Reading a nanobody interface against a Bacillaceae nucleotidyltransferase

Our starting design is a nanobody that sits against a helix and nearby loops of a nucleotidyltransferase from Bacillaceae. All structures and outcomes here come from computation, with no experiment behind them.

The target: MKNNSVQQPNLASSDRNDILAYLKHIIKDELKENACNVYLFGSWARNEEKRTSDIDIAIDSKNILSEKCWVEISERIEESYLPYRVDIINLSNTSEAIKEKVMKEGILWKD

The starting nanobody: QVQLQESGGGSVQAGGSLRLSCVASGSPFRLFLMDWYRQAPGKQRELVAGIIRNGYTKYGDFVKGRFTISRDNAKNTVYLQMDSLKPEDTAVYYCAALLILEGGDAEKYWGHGTQVTVSS

This is the structural model for those sequences.
């Protein structure tokens, strides 16, 4: 089980910066052994998020991340206290439109 | 410099109780979340309980209502009340905290651990 974001009292009233600091910590910890760039993008990067907004993350890895690695990141986020869905995309394998969006508004979290 | 200090461990008979405490101190920070983990010999470290700044809690499945986590934000302290203890609860108990430091970054800190021993 792990739909914690729906059942748990949440961090929705918390400072958005604390929410982002927590998510950043999870992702950097999971990827600390990997040479990759991580970006926040989307409404949270633009300061336009609503309570129902997903948090959009792009990972640009210099080496292909294993399927196990992707699963572990997702599992840790689902098991976390975060009350938001987190969409994580592989920047190497996405549309040019999304790559341009990340270039325009992405906030670098890890390099 | 931030330090976490556990206290309250010890030996008890099965069915007994213990109360663990973890105090965070040092450089300016805000205590965002604190978890208790345990590790028995030959086993992997596992989550016992966690509590976030807003007071919400999470418990490992094995707890089954026997433990209660709470926090005192004014003292940067988190407590774990452990009731109805069983021999299988014997382990070293560690606190871990995610702190928001000056500058807004989050960092995780670990305590040194405190031994809990439950005899039959």
């Amino acid at each position: 089980m792990k739909n914690n974001s729906v059942q748990q009292p949440n961090l929705a009233s918390s400072d958005r910066n604390d929410i982002l600091a927590y998510l950043k910590h999870i992702i950097k910890d999971e990827l600390k052994e990997n040479a990759c760039n991580v970006y926040l993008f989307g409404s949270w990067a633009r300061n336009e998020e609503k309570r129902t907004s997903d948090i959009d993350i792009a990972i640009d890895s210099k080496n292909i991340l294993s399927e196990k690695c992707w699963v572990e990141i997702s599992e840790r986020i689902e098991e976390s206290y975060l009350p938001y869905r987190v969409d994580i995309i592989n920047l190497s394998n996405t549309s040019e439109a999304i790559k341009e969006k990340v270039m325009k508004e992405g906030i670098l979290w890890k390099d | 410099q931030v330090q976490l200090q556990e206290s309250g461990g010890g030996s008890v008979q099965a069915g007994g109780s213990l109360r663990l405490s973890c105090v965070a101190s040092g450089s300016p920070f805000r205590l965002f979340l604190m978890d208790w983990y345990r590790q028995a010999p030959g086993k992997q470290r596992e989550l016992v309980a966690g509590i976030i700044r807003n007071g919400y809690t999470k418990y490992g499945d094995f707890v089954k209502g026997r433990f209660t986590i709470s926090r005192d934000n004014a003292k940067n302290t988190v407590y774990l009340q452990m009731d109805s203890l069983k021999p299988e609860d014997t382990a070293v108990y560690y606190c871990a905290a995610l702190l928001i430091l000056e500058g807004g970054d989050a960092e995780k800190y670990w305590g040194h651990g405190t031994q809990v021993t439950v005899s039959s």

Numbering runs sequentially along each chain, without an antibody scheme. The nanobody's R30 and R53 form salt bridges with target D18, while its F32, L33, L98 and A106 share contacts with the helix at D18, A21, Y22 and H25. Binder L33, D35, I52 and K58 surround Y81, on a target loop.

What does I52->T + R53->S + G103->S do? In CDR2, I52 lies against target Y81 and R53 pairs with D18; G103 in CDR3 has no lasting contact. The variant is more likely to bind, by the model, and becomes the incumbent, the design to beat. T52 keeps Y81, S53 hydrogen-bonds to D18, and the S103 backbone bonds to target K28. The nanobody shifts, bringing its Y56 onto P83 and I100 onto A21 and Y22, while L98 leaves the helix. This reseating may matter more than any single mutation.

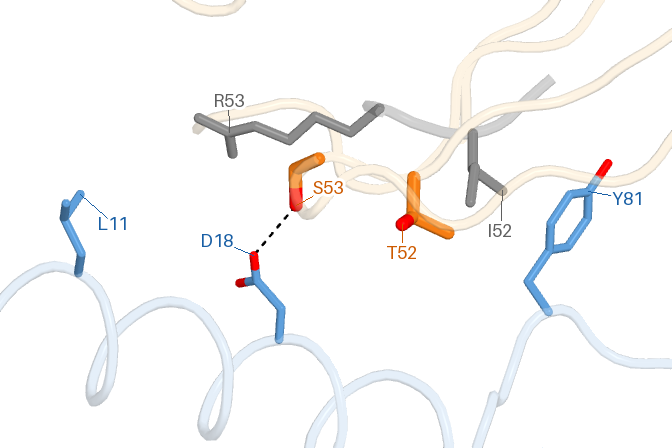
R53->S and I52->T near target L11, D18 and Y81, with old side chains gray, new ones orange and target residues blue. Here and below, any dashes link polar atoms that lie close in one sampled model; a bond that most other predictions lack is treated as absent in the text.

How about R30->Y + F32->A + D35->E, all in CDR1? R30 bonds to target D18 and the S14 backbone, F32 rests on D18 and Y22, and D35 hydrogen-bonds to Y81. Predicted binding is about unchanged, so the incumbent stays. Y30 and A32 lose their grip, but E35 keeps the Y81 bond and binder N54 gains one to D15, which may compensate.

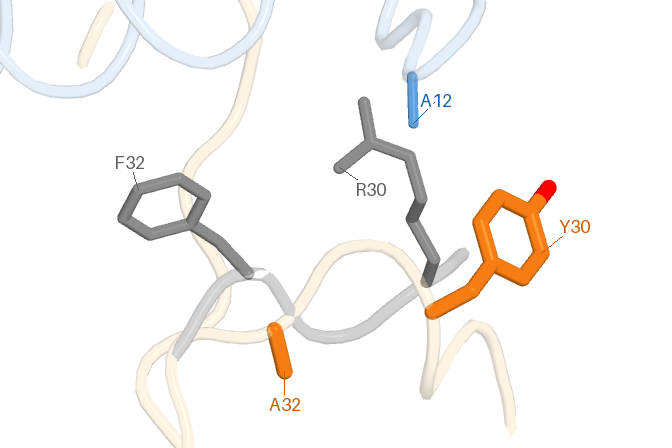
R30->Y and F32->A near target A12, with the old binder laid onto the new pose.

Where does N54->I + G104->S + K108->Q lead? N54 touches target D15, the G104 backbone bonds to H25, and K108 has no steady partner. These mutations are predicted to weaken binding greatly. I54 adds I19 and P83, and S104 presses on K24 and H25, but CDR3 loses the backbone bond from E102 to target K24 and the salt bridge from D105 to K28. A side chain at 104 may disturb the loop's fit.

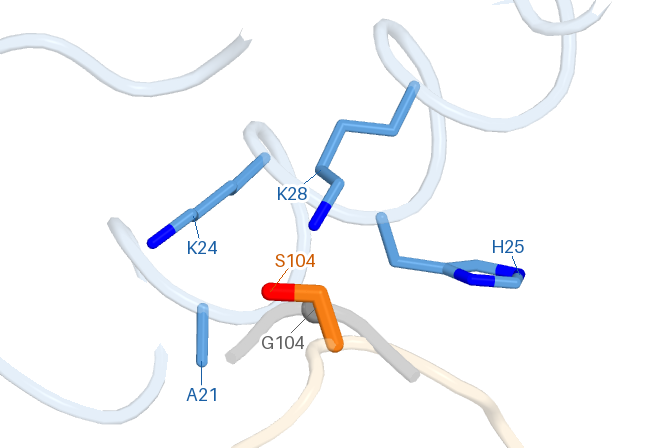
G104->S beside target A21, K24, H25 and K28.

What would you expect from G50->T + K58->I + I100->L? G50 grazes target Y81, K58 lies along it and bonds to the E79 backbone, and I100 covers A21 and Y22. The variant is far less likely to bind, by the model, which cannot place it reliably. Isoleucine cannot supply lysine's hydrogen bond, though any of the three could be responsible.

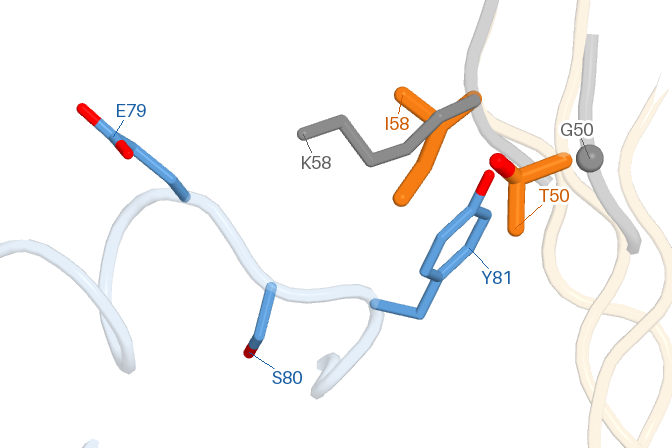
K58->I and G50->T near target E79, S80 and Y81, with the variant laid onto the earlier pose.

And L31->F + N54->D + S103->Y? L31 has no regular contact, N54 meets target D15, and S103 holds K28 through its backbone. Binding is predicted to weaken. D54 bonds to S14, but Y103 only brushes K24, and in the shifted pose binder S53 releases D18. An acid near target D15 and D18 may be unwelcome, as may a bulky ring at 103.

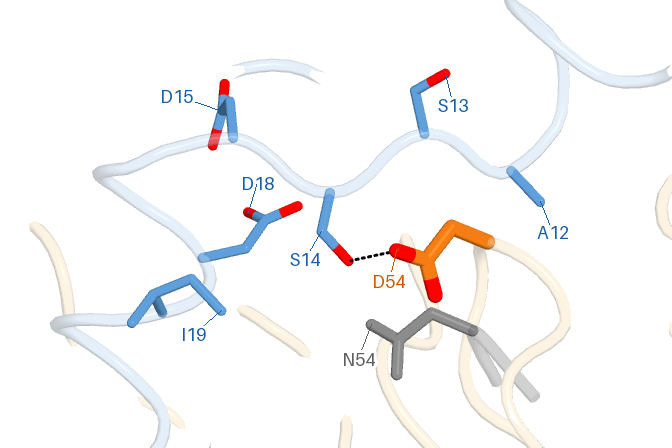
N54->D beside target A12 through D15, D18 and I19.

What follows from G50->L + I51->T + L101->I? G50 and I51 skim target Y81, and L101 skims A21. By the model, this variant is less likely to bind. L50 now reaches Y81, but the nanobody moves: L33 and D35 lose that tyrosine, and S53 loses D18. Filling the space at 50 seems to displace established contacts.

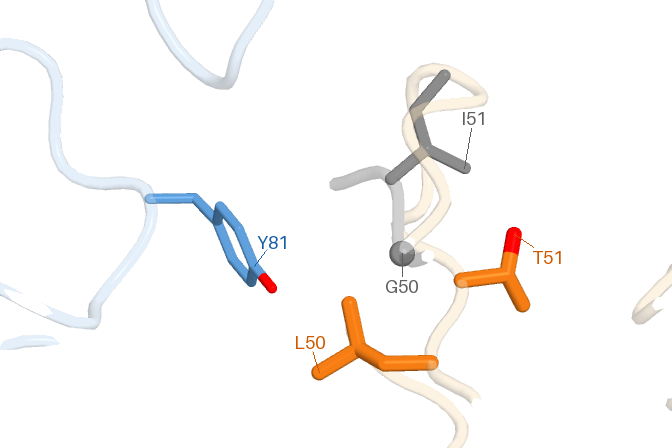
G50->L and I51->T beside target Y81.

How does L33->F + L101->I + S103->A fare? L33 leans on target Y81, L101 hardly meets A21, and the S103 backbone bonds to K28. The prediction is much weaker binding, with no dependable pose. Phenylalanine may fit poorly between target Y22 and Y81, but the mutations cannot be separated.

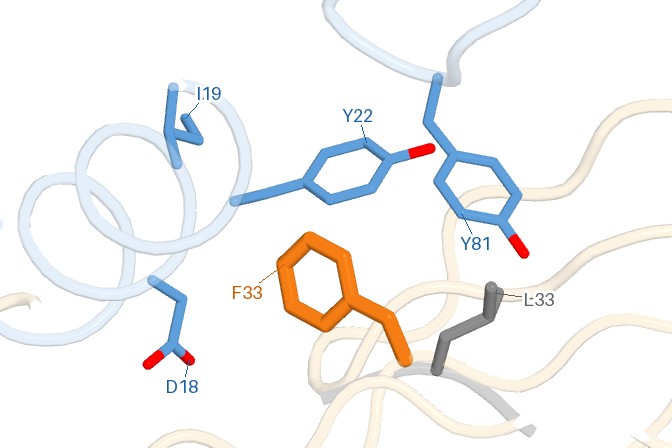
L33->F among target D18, I19, Y22 and Y81.

What about G50->L + I100->V + D105->E? G50 is just within reach of target Y81, I100 sits on A21 and Y22, and D105 pairs with K28. The variant is much less likely to bind, by the model, and finds no convincing placement. G50->L does less harm in its earlier combination, so the two conservative CDR3 mutations may add to the damage.

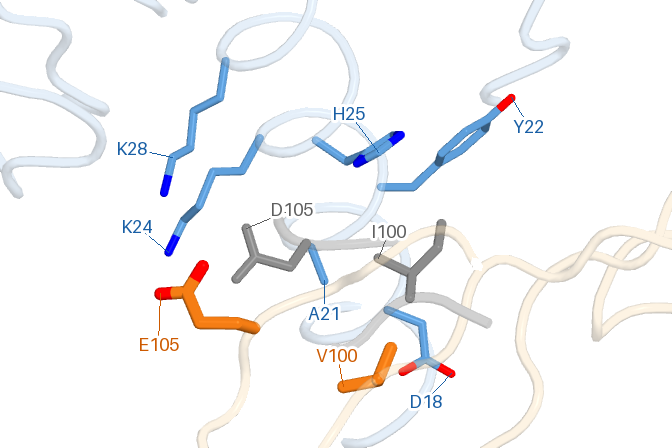
I100->V and D105->E near target D18, A21, Y22, K24, H25 and K28.

Where do we land with R30->Q + S53->L + G104->S? R30 holds target S14 and D18, S53 also bonds to D18, and the G104 backbone bonds to H25. Together they are predicted to weaken binding. Q30 lets go and L53 scarcely reaches D18, leaving that acid without either polar partner. S104 again presses on K24 as binder E102 loses its bond there, so both patches probably suffer.

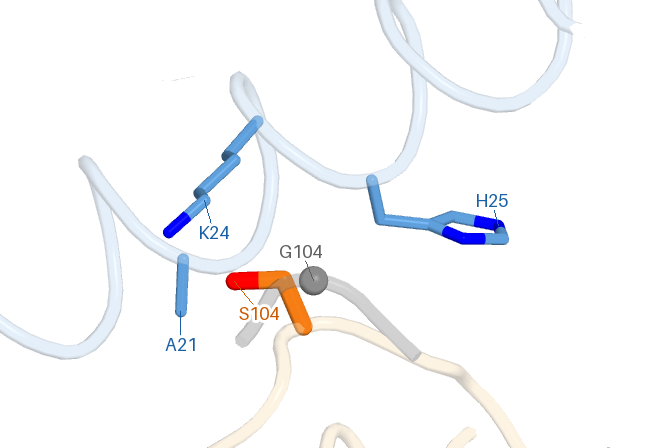
G104->S near target A21, K24 and H25.

What does the model make of L33->M + N54->R + S103->E? The old residues contact target Y81, D15 and K28, respectively. It finds the variant far less likely to bind and gives no trustworthy pose. Arginine near D15 and glutamate near K28 look complementary, but matching charges on paper does not ensure a fit. The cause remains unclear.

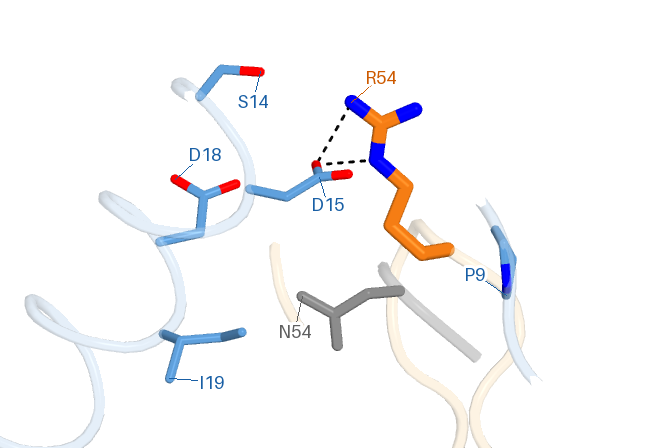
N54->R near target P9, S14, D15, D18 and I19.

What happens with F29->S + Y56->I + L101->Y? F29 makes no steady contact, Y56 rests on target P83, and L101 grazes A21. These mutations are predicted to strengthen binding, and all three pass into the new incumbent. I56 touches both Y81 and P83, while S29 and Y101 add no firm contact. A branched hydrophobic side chain plausibly suits the space between those rings, although its effect is not isolated.

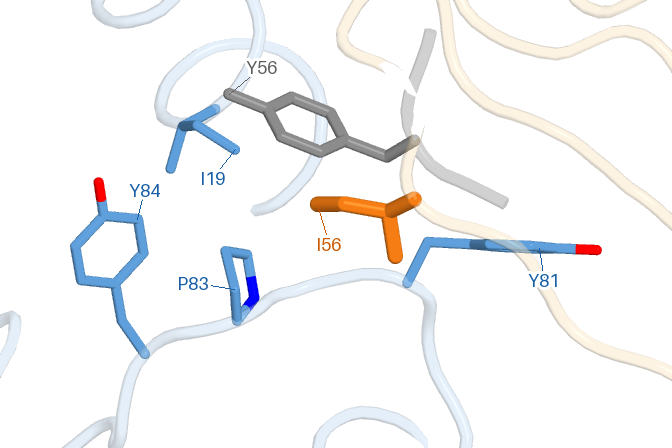
Y56->I among target I19, Y81, P83 and Y84.

Now, what of I56->Y + Y101->L + S103->G? I56 spans target Y81 and P83, Y101 brushes A21, and S103 bonds to K28. This variant is less likely to bind, by the model. Y56 keeps only P83, and binder E102 loses K24; either loss could contribute. G103 still bonds to K28, so that backbone contact does not require serine.

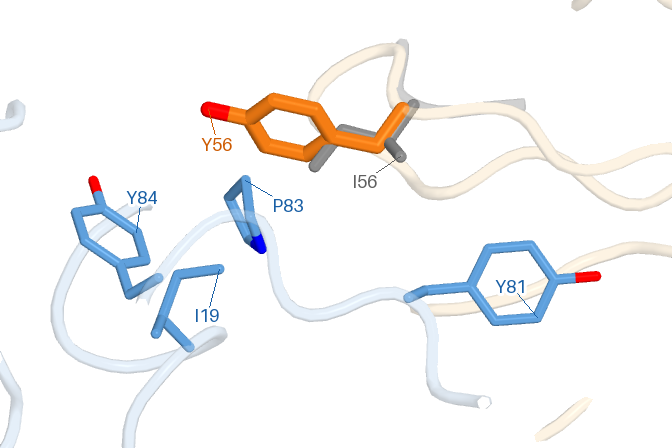
I56->Y beside target I19, Y81, P83 and Y84.

How would you judge L33->A + I100->T + G104->S? L33 touches target Y81, I100 lies over A21 and Y22, and G104 bonds to H25. Weaker binding is predicted. A33 retains Y81, T100 bonds to D18, and S104 bonds to N17 and K24. But the pose moves, separating binder I56 from P83, K58 from E79 and E102 from K24. The new hydrogen bonds apparently do not repay those losses.

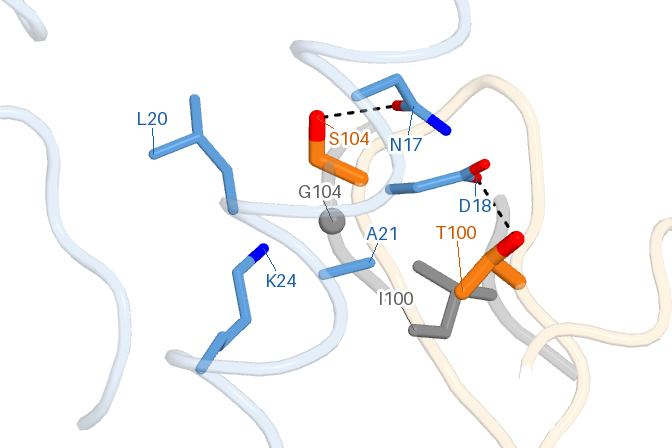
G104->S and I100->T near target N17, D18, L20, A21 and K24, with the old binder laid onto the new pose.

And L33->R + I56->Y + A106->P? L33 and I56 share target Y81, I56 also meets P83, and A106 sits against H25. The model rates binding as far less likely and settles on no credible pose. Arginine may put a charge in a greasy spot, and proline may constrain CDR3 awkwardly.

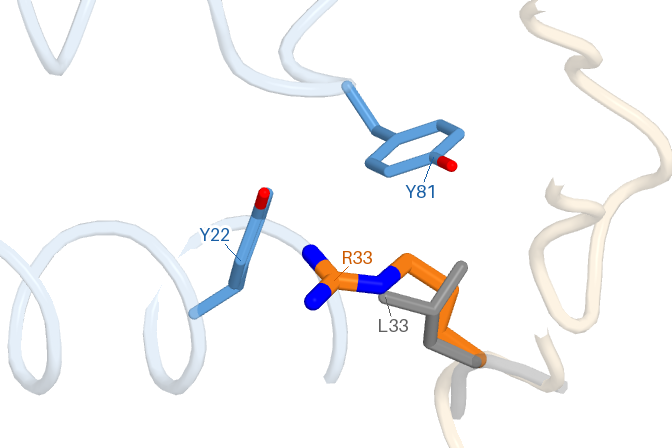
L33->R near target Y22 and Y81, with the variant laid onto the earlier pose.

What comes of S53->R + I56->F + T57->S? S53 bonds to target D18, I56 covers Y81 and P83, and T57 skims Y81. The variant is about as likely to bind, by the model, and is not kept. R53 forms a salt bridge with D18, and F56 trades Y81 for I19. At target D15, binder N54 gains a hydrogen bond as R30 loses a salt bridge. These exchanges seem to balance.

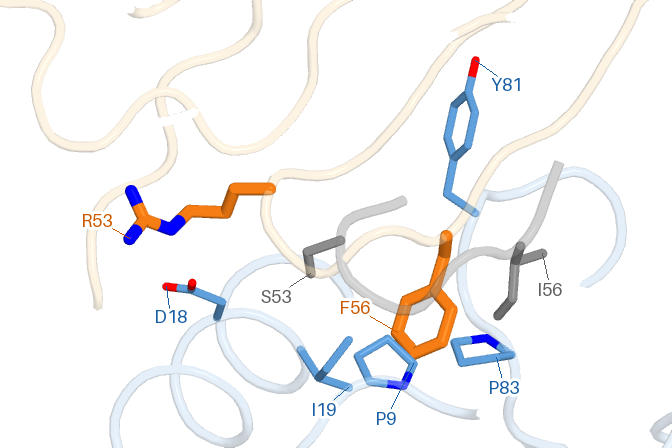
I56->F and S53->R near target P9, D18, I19, Y81 and P83.

What is your guess for I56->Y + Y101->V + A106->V? I56 contacts target Y81 and P83, Y101 grazes A21, and A106 meets H25. The combination is predicted to weaken binding sharply. Y56 and V106 keep those partners, yet the nanobody shifts, and its R30 loses D15, I100 loses Y22 and E102 loses K24. Extra bulk at 106 or 56 may unseat the loops.

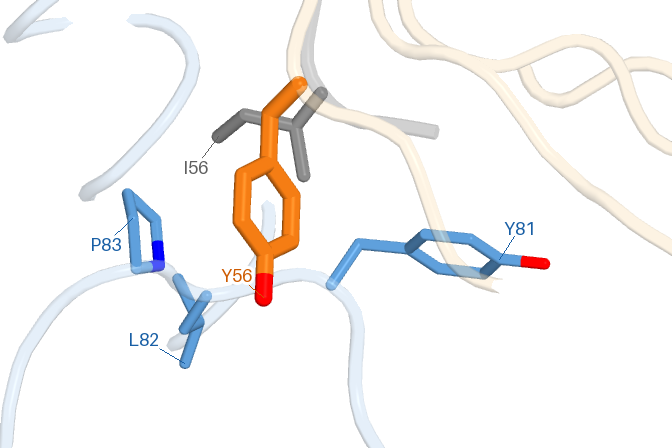
I56->Y beside target Y81, L82 and P83.

The best design overall carries F29->S + I52->T + R53->S + Y56->I + L101->Y + G103->S. By the model, it is far more likely to bind than the start, and its interface is confidently predicted.

Its sequence: QVQLQESGGGSVQAGGSLRLSCVASGSPSRLFLMDWYRQAPGKQRELVAGITSNGITKYGDFVKGRFTISRDNAKNTVYLQMDSLKPEDTAVYYCAALLIYESGDAEKYWGHGTQVTVSS

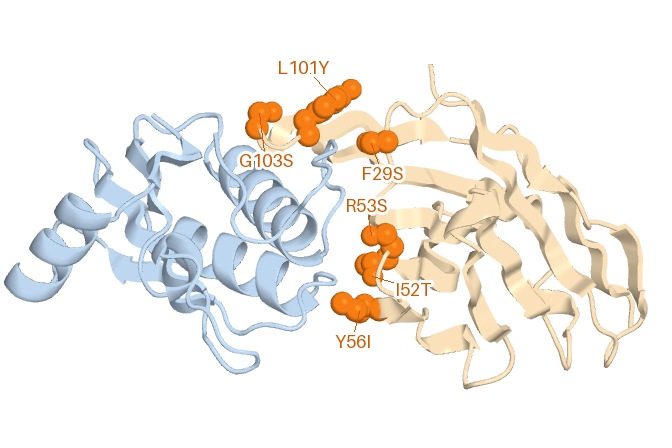
The whole final complex, with the target pale blue, the binder pale orange and side chains that differ from the start as orange spheres.

So what does this target want? Around its Y81, the predictions favor leucine at binder position 33, an acid at 35, threonine at 52 and lysine at 58, which also reaches the E79 backbone. Position 56 suits a hydrophobe against P83, isoleucine or perhaps phenylalanine. Target D18 favors a polar partner, with serine or arginine serving at 53; binder R30 and F32 also contact it but appear more dispensable. Along the helix, the model favors I100 over target A21 and Y22, a small A106 against H25, D105 paired with K28, and backbone bonds from 102 through 104 to K24, K28 and H25.

The predictions argue against adding side chains at G50 or G104, replacing L33 or I100, enlarging A106 and restoring tyrosine at 56, though each was tried only alongside other mutations. Above all, they favor keeping CDR3 seated on the helix while the Y81 contacts stay intact.